# Side-chain swaps in a nanobody against a Bacillales N-acetyltransferase domain-containing protein

Target sequence: MAGQLYLMKPCAELQAEYISFYEEWKESGEPIVPWVVDREPYDFPAYLEFLESESNEENLPDGYVPHSTYWLVNEERRIVGAVNIRHRLNERLRKNSGHIGYGIRPSERRKGYATEILAQALPITSELGINEVLVICDYDNVASEKTIRKNGGVFESECTDDDGLVIRRFWITRPS

Starting nanobody (VHH) sequence: EVQLVESGGGLVQAGGSLRLSCVASGIDGGLGVMAWYRQPPGNERDWVATITDDGADYADSVKGRFTVSRDNAKNTLYLQMNSLEPEDTATYYCWDVRNEIWGQGTLVTVSS

The predicted pose of the binder on its target:
């Protein structure tokens, strides 16, 4: 049932597939996650350069956190989701967002892809030296909570973020 | 086996300070994500603070008054409580998130 899925670094070869993915999200009218997908990609070389430059701290203003973006691609080379991994947390990220933001293409949901994209992001967090991974969901988002728990997330707290939204905080930790 | 033992609770007057300790044993690789909770008499446990390698977070009700810290060489978690109020009266528990283990608790009573 679940076909073979791979996290890939953004690449020029999948320009048409990415634009199709972006346009589906935009047409859905839903909030886009991760935030980097909300950025217009029509100058695709510039978009790829943006993603690459944002992953290098030397290219960022002081106080900004480097982050890396990956696409979840199926065996037909269709982009079904995206994940953004912050290399560390600042105060805002600790309270509102956590280390990992991910989203599944609207037409590809309810296929276990959210669980898979998070599972494949975790080895990348280890390569980045992140041993305590914070993942946050809205308090009433049962599907997201299930995804986090399936990936070894353990509930730590429920609190109110800067926007007044009640969120639940989970940590995914690995034995040393 | 992992065990957590809290200490440092007691009776203190309002406006006073107290430092709680939570000593972990049986931990491999040092302390991970650790939290303090408290249970006021007749109520549920409430989250107080969390500490990680990269920082700490606090419940709004204690922010600015309480400080969580840890000494990994001693496998010990601390809670420094300042400007205590009668509403801070509770049994305080440490929580090891990774292992899902609670300590036995230590009672803090703040008199008016």

The site on the target, an N-acetyltransferase domain-containing protein from Bacillales, lies mainly on β-strands. These present Val154, Trp171 and Thr173 among the charged Glu132, Glu156 and Arg169, while a helix contributes Arg94. Residues are numbered sequentially along each chain, without an antibody scheme.

In the starting binder, Val33 of CDR1 rests against target Glu132 and Trp171, and Asp57 of CDR2 forms salt bridges with target Arg94 and Arg169. The binder's Tyr37, Trp47 and Thr50 hydrogen-bond to target Glu156, and CDR3 covers target Val154, Glu156 and Thr173.

All structures and effects on binding here are a prediction model's presumably reasonable guesses, and none is measured. Each round makes one or two swaps in the template, the best binder so far.

## Round 1. Val97 to Arg

Should Val97 to Arg be adopted, the target is predicted to be held more weakly. The CDR3 valine lies against target Val154 and Glu156, whereas the arginine variant has no reliable pose. A long, charged side chain may fit poorly here despite the nearby glutamate.

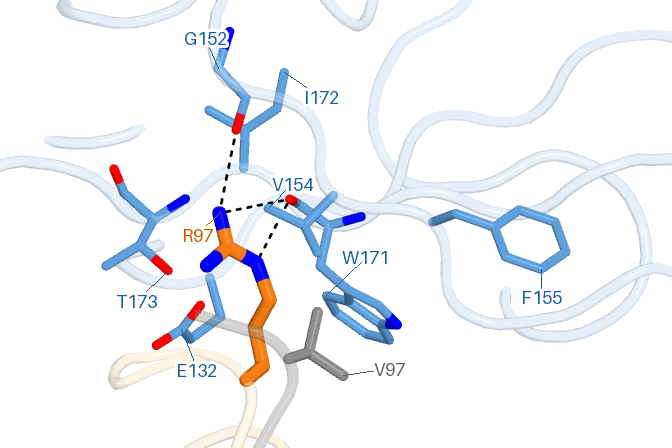
Val97 to Arg, with the old side chain gray, the new one orange and target residues, including Val154 and Trp171, blue. Here and below, any dashes link polar atoms that lie close in one sampled model; the text counts only contacts that most of the models share.

## Round 2. Val33 to Tyr and Asp53 to Tyr

Val33 to Tyr and Asp53 to Tyr, when placed in the template, shift predicted binding very unfavorably. Both original residues touch target Glu132, and Asp53 in CDR2 also forms a backbone hydrogen bond with it. The variant cannot be placed with confidence. Crowding by the rings is plausible, but neither swap can be blamed individually.

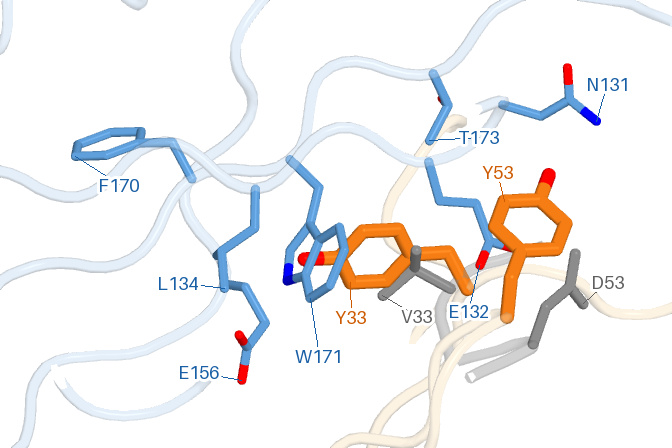
Val33 to Tyr and Asp53 to Tyr, overlaid on the earlier pose near target Glu132 and Trp171.

## Round 3. Arg98 to Tyr

The Arg98 to Tyr variant's affinity is estimated to be far lower than the template's. Arg98 in CDR3 leans on target Thr173, and no dependable complex emerges with tyrosine. The arginine's flexibility or charge may matter.

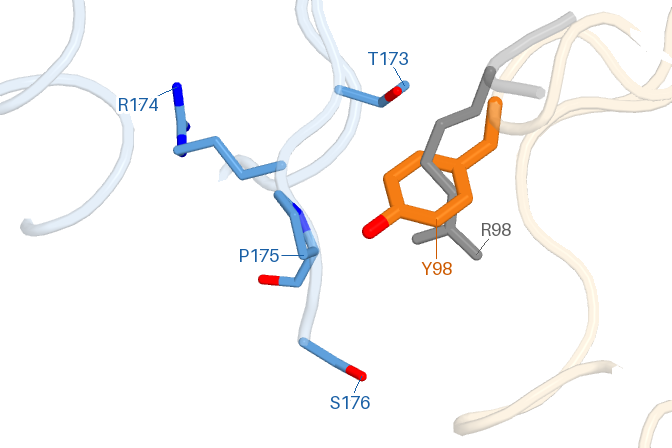
Arg98 to Tyr, overlaid on the earlier pose near target Thr173 and Arg174.

## Round 4. Arg98 to Thr

Should Arg98 to Thr be adopted, the target is expected to be held far more weakly. The smaller residue also leaves the pose uncertain, so bulk alone is unlikely to explain the tyrosine result. Arginine appears to contribute more than its contact with target Thr173 suggests.

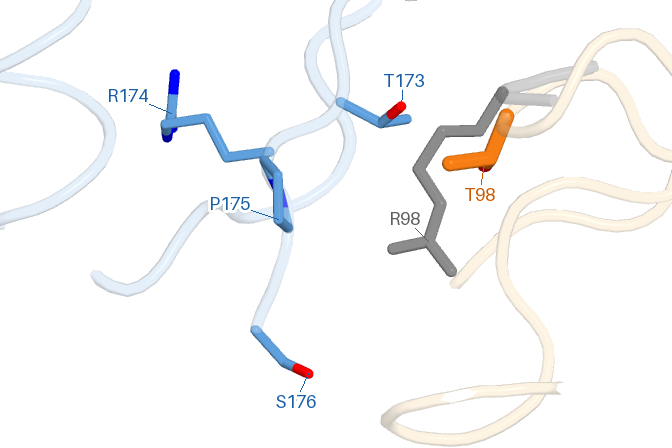
Arg98 to Thr, superposed on the earlier pose beside target Thr173 through Ser176.

## Round 5. Gly32 to Glu

Gly32 to Glu, when placed in the template, sharply weakens modelled binding. This CDR1 glycine grazes target Glu132, and the variant has no trustworthy pose. Repulsion between neighboring carboxylates is a reasonable inference.

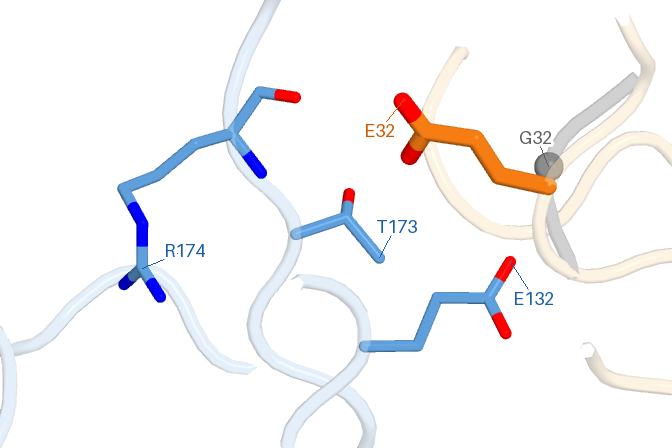
Gly32 to Glu, overlaid on the earlier pose near target Glu132 and Thr173.

## Round 6. Gly32 to Ile

The Gly32 to Ile variant's affinity is estimated to be close to the template's. Isoleucine settles against target Glu132 and Thr173. Elsewhere, binder Val97 reaches target Trp171, and binder Trp47 gains contact with target Arg169 but loses its hydrogen bond to target Glu156. The position seems to have room, which points to charge as the problem with glutamate. Glycine stays.

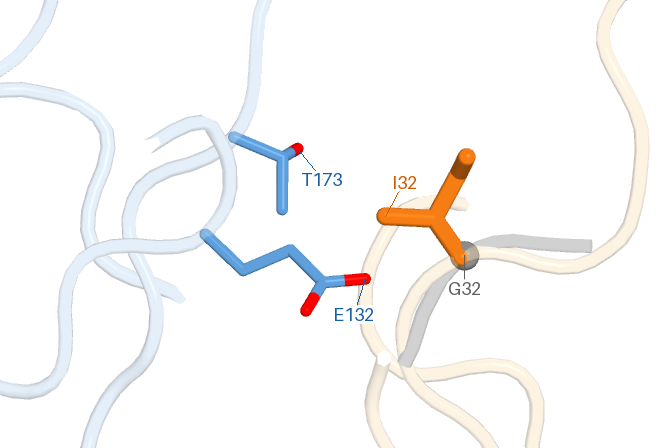
Gly32 to Ile beside target Glu132 and Thr173.

## Round 7. Ala56 to Asn

Should Ala56 to Asn be adopted, the target is predicted to be held more tightly. Both residues only brush target Arg94 from CDR2, so the contacts do not explain the gain. Asn56 enters the template.

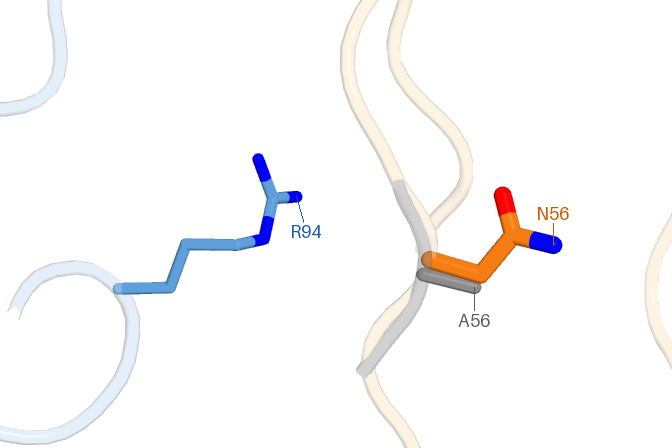
Ala56 to Asn near target Arg94.

## Round 8. Arg98 to Asp and Glu100 to Lys

Arg98 to Asp and Glu100 to Lys, placed together in the template, shift computed binding very unfavorably. The original CDR3 residues meet target Thr173 and Val154, respectively. With both charges reversed, no convincing pose remains. The loss is consistent with the earlier swaps at position 98, although Lys100 may contribute.

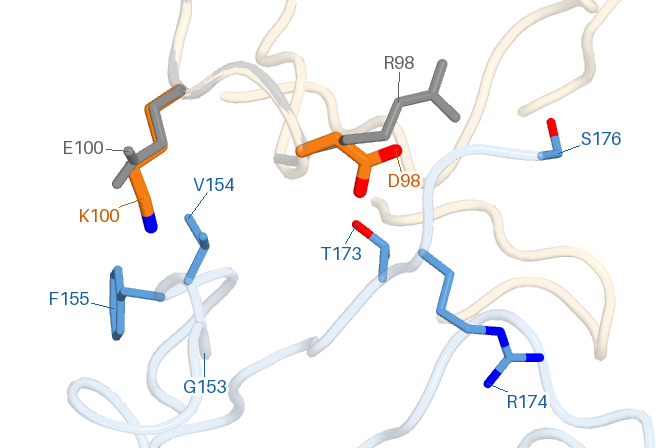
Arg98 to Asp and Glu100 to Lys, overlaid on the earlier pose near target Val154 and Thr173.

## Round 9. Val33 to Lys

The Val33 to Lys variant's affinity is estimated to fall far below the template's. Valine sits against target Glu132 and Trp171. Lysine could in principle pair with that glutamate, yet the variant's placement is unreliable. A compact, nonpolar group probably suits the space beside the tryptophan better.

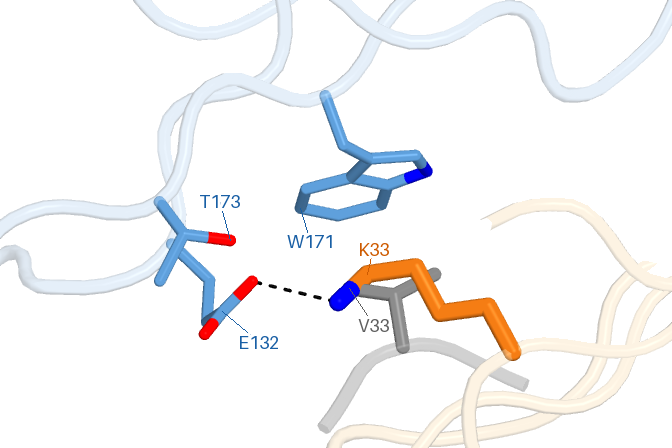
Val33 to Lys with target Glu132, Trp171 and Thr173.

## Round 10. Gly29 to Asp

Should Gly29 to Asp be adopted, the target is expected to be held about equally tightly. Neither residue makes a lasting contact with the target from this part of CDR1, which may be why the added charge is tolerated. The template keeps glycine.

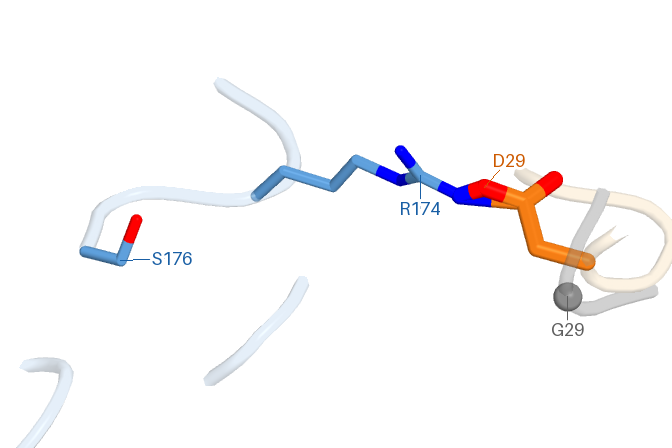
Gly29 to Asp with target Arg174 and Ser176.

## Round 11. Val97 to Ile

Val97 to Ile, when placed in the template, leaves predicted binding about where it was. Isoleucine keeps the contacts with target Val154 and Glu156 and extends to Trp171. Meanwhile, binder Trp95 loses a hydrogen bond to the backbone of target Phe155, and binder Asp57 comes near the like-charged target Glu156. These changes may cancel, and valine stays.

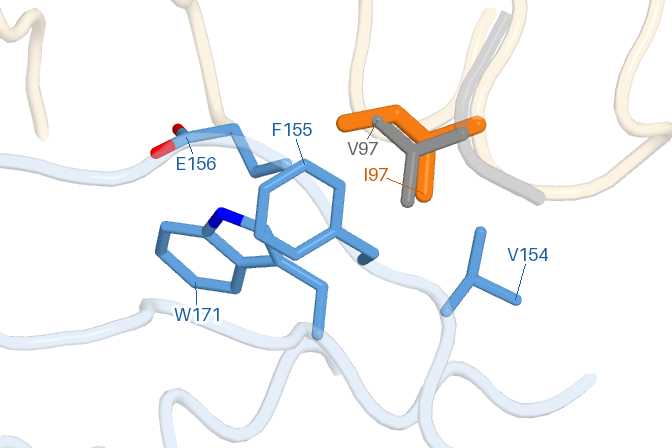
Val97 to Ile among target Val154, Glu156 and Trp171.

## Round 12. Asp57 to Ser

The Asp57 to Ser variant's affinity is estimated to be higher than the template's. Serine gives up the salt bridges to target Arg94 and Arg169 and only skims the latter. Binder Val97 gains contact with target Trp171, while binder Asp53 loses its backbone hydrogen bond to target Glu132.

These contacts do not readily explain the gain. Possibly the salt bridges fail to repay the cost of stripping water from an aspartate near target Glu156. Ser57 joins Asn56 in the template.

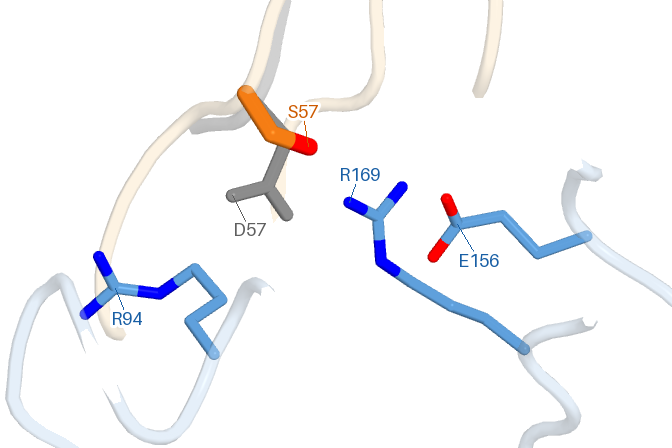
Asp57 to Ser with target Arg94, Glu156 and Arg169.

## Round 13. Val33 to Thr and Gly55 to Gln

Should Val33 to Thr and Gly55 to Gln be adopted, the target is predicted to be held far more weakly. In the template, Val33 contacts target Trp171 and Glu132, with a backbone hydrogen bond to the latter, and Gly55 in CDR2 grazes target Arg94. The variant has no reliable pose. Threonine adds polarity at nearly the same size and glutamine restricts the backbone, so either could be responsible.

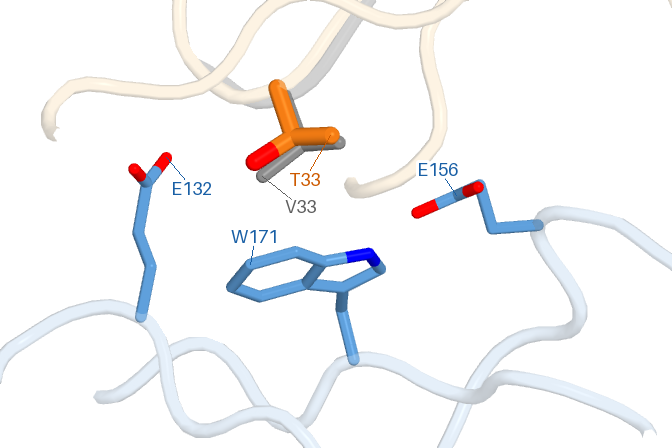
Val33 to Thr, superposed on the earlier pose near target Glu132, Glu156 and Trp171.

## Round 14. Thr50 to Ser and Gly55 to Asp

Thr50 to Ser and Gly55 to Asp, when placed in the template, greatly weaken modelled binding. Ser50 preserves threonine's hydrogen bond and packing with target Glu156, and Asp55 gains a salt bridge to target Arg94. Binder Asp53 regains its bond to target Glu132, but binder Asp54 loses a backbone hydrogen bond to target Arg94. A distorted CDR2 turn or the missing threonine methyl might outweigh the gains; the paired swaps leave this open.

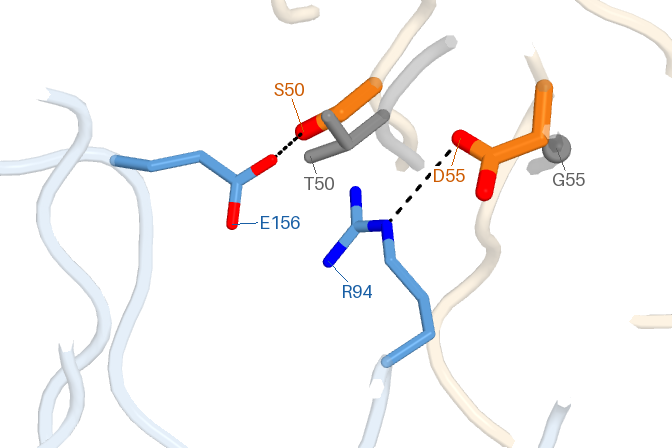
Thr50 to Ser and Gly55 to Asp with target Arg94 and Glu156.

## Round 15. Arg98 to Tyr

The Arg98 to Tyr variant, now carrying Asn56 and Ser57, has an estimated affinity far lower than the template's. This time a pose is obtained, in which tyrosine keeps arginine's contact with target Thr173 and adds Trp171. The contacts do not account for the loss, which again suggests a role for charge or flexibility.

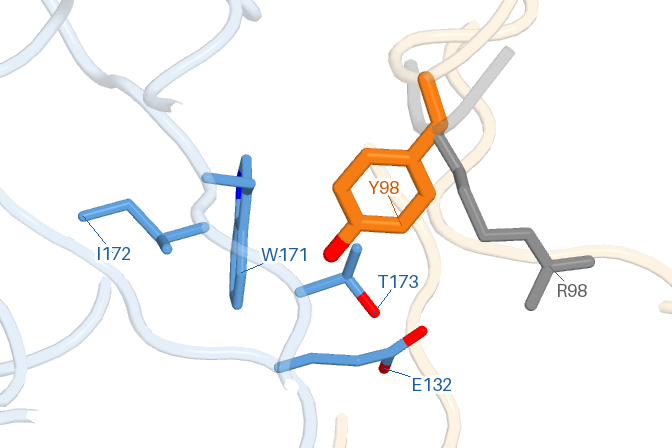
Arg98 to Tyr beside target Glu132, Trp171 and Thr173.

## Round 16. Thr52 to Ser and Val97 to Phe

Should Thr52 to Ser and Val97 to Phe be adopted, the target is expected to be held far more tightly. Ser52 in CDR2 still touches target Trp171, and Phe97 retains valine's target partners Val154, Glu156 and Trp171. Around them, binder Val33 gains target Thr173, binder Trp47 gains target Glu156, and binder Thr50 moves its packing from target Glu156 to Trp171. Binder Trp95 loses its hydrogen bond to the target backbone at Phe155.

The aromatic ring plausibly covers the nonpolar patch more fully, though neither swap is tested alone. Both enter the template.

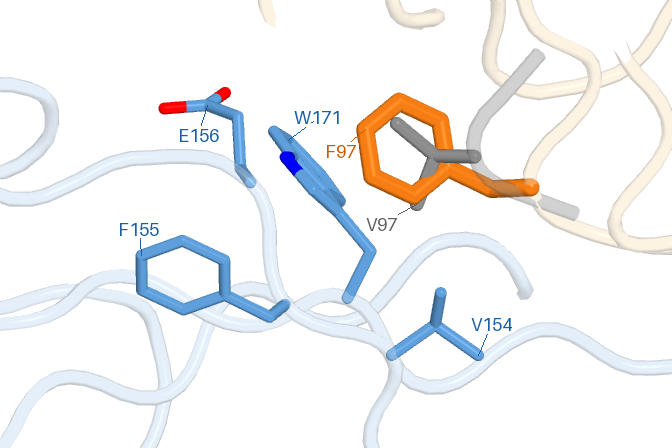
Val97 to Phe among target Val154, Phe155, Glu156 and Trp171.

## Round 17. Phe97 to Leu

Phe97 to Leu, when placed in the template, shifts predicted binding unfavorably. Leucine reaches target Glu156 and Trp171 but no longer Val154. Binder Val33 trades its contact with target Thr173 for a backbone hydrogen bond to target Glu132. With Ser52 held constant, this supports a contribution from phenylalanine itself, probably through its broader surface. Phe97 stays.

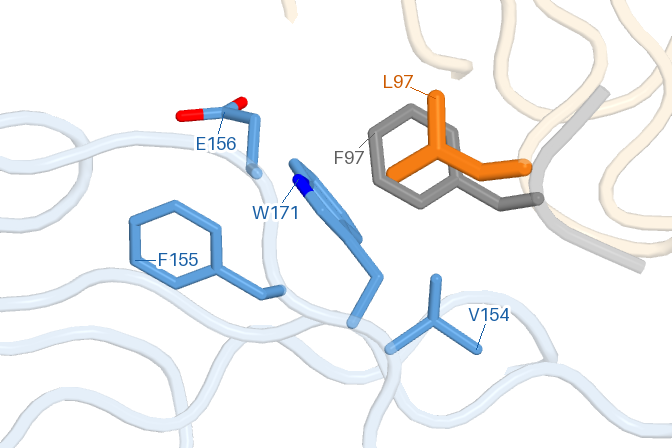
Phe97 to Leu with target Val154, Glu156 and Trp171.

## Round 18. Asp28 to Gly

The Asp28 to Gly variant's affinity is estimated to be close to the template's. The CDR1 aspartate scarcely reaches target Ser176, and glycine makes no persistent contact. The position appears peripheral, and the template is unchanged.

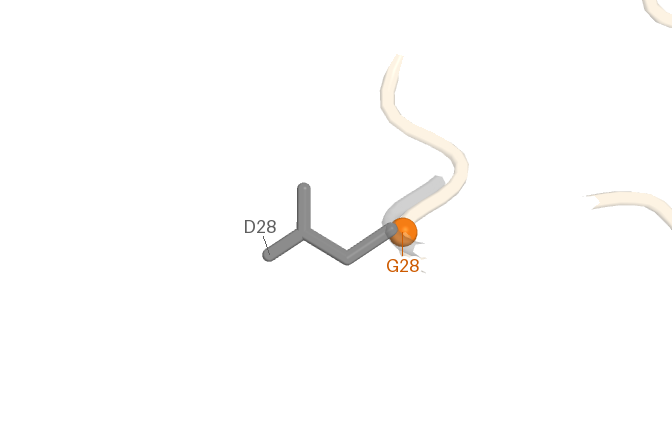
Asp28 to Gly, with no target residue near enough to be drawn.

## The final design and what the target wants

The best design carries Thr52 to Ser, Ala56 to Asn, Asp57 to Ser and Val97 to Phe. It is predicted to bind far better than the starting nanobody, and its interface is modelled with confidence.

Final sequence: EVQLVESGGGLVQAGGSLRLSCVASGIDGGLGVMAWYRQPPGNERDWVATISDDGNSYADSVKGRFTVSRDNAKNTLYLQMNSLEPEDTATYYCWDFRNEIWGQGTLVTVSS

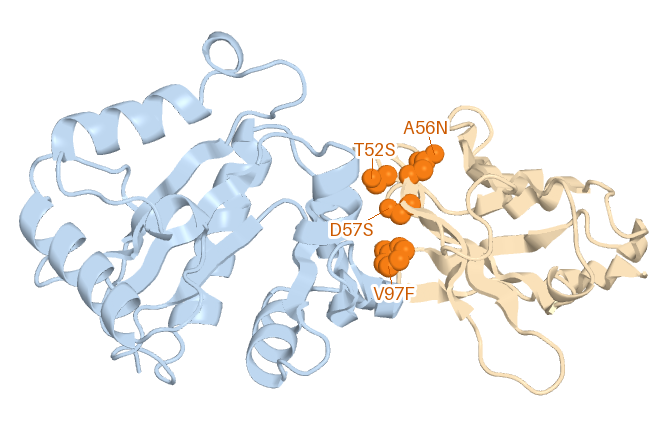
The final complex, with the target pale blue, the binder pale orange and side chains that differ from the start as orange spheres.

The predictions favor nonpolar cover over target Val154 and Trp171, with an aromatic ring at binder position 97 and a compact valine at 33. The binder's Thr50, Ser52, Trp95 and Glu100 complete this packing. Arginine is preferred to every replacement tried at binder position 98, although it is not a prominent contact in the final complex.

Around this core, the predictions favor hydrogen bonding. Binder Tyr37 and Thr50 bond to target Glu156, and binder Asp53 makes a backbone bond with target Glu132. Binder Asp54 bonds to target Arg94 and His99, while framework Lys63 adds a salt bridge to target Glu91. Neutral polar residues do well at binder positions 56 and 57, with Ser57 ultimately bonding to target Arg169.

The predictions disfavor long, positively charged side chains at binder positions 33 and 97, glutamate at 32 and, less certainly, replacement of Gly55, which is tested only in paired swaps. The swaps tried at 28 and 29 make little difference. An added salt bridge or contact does not by itself signal tighter predicted binding to this target.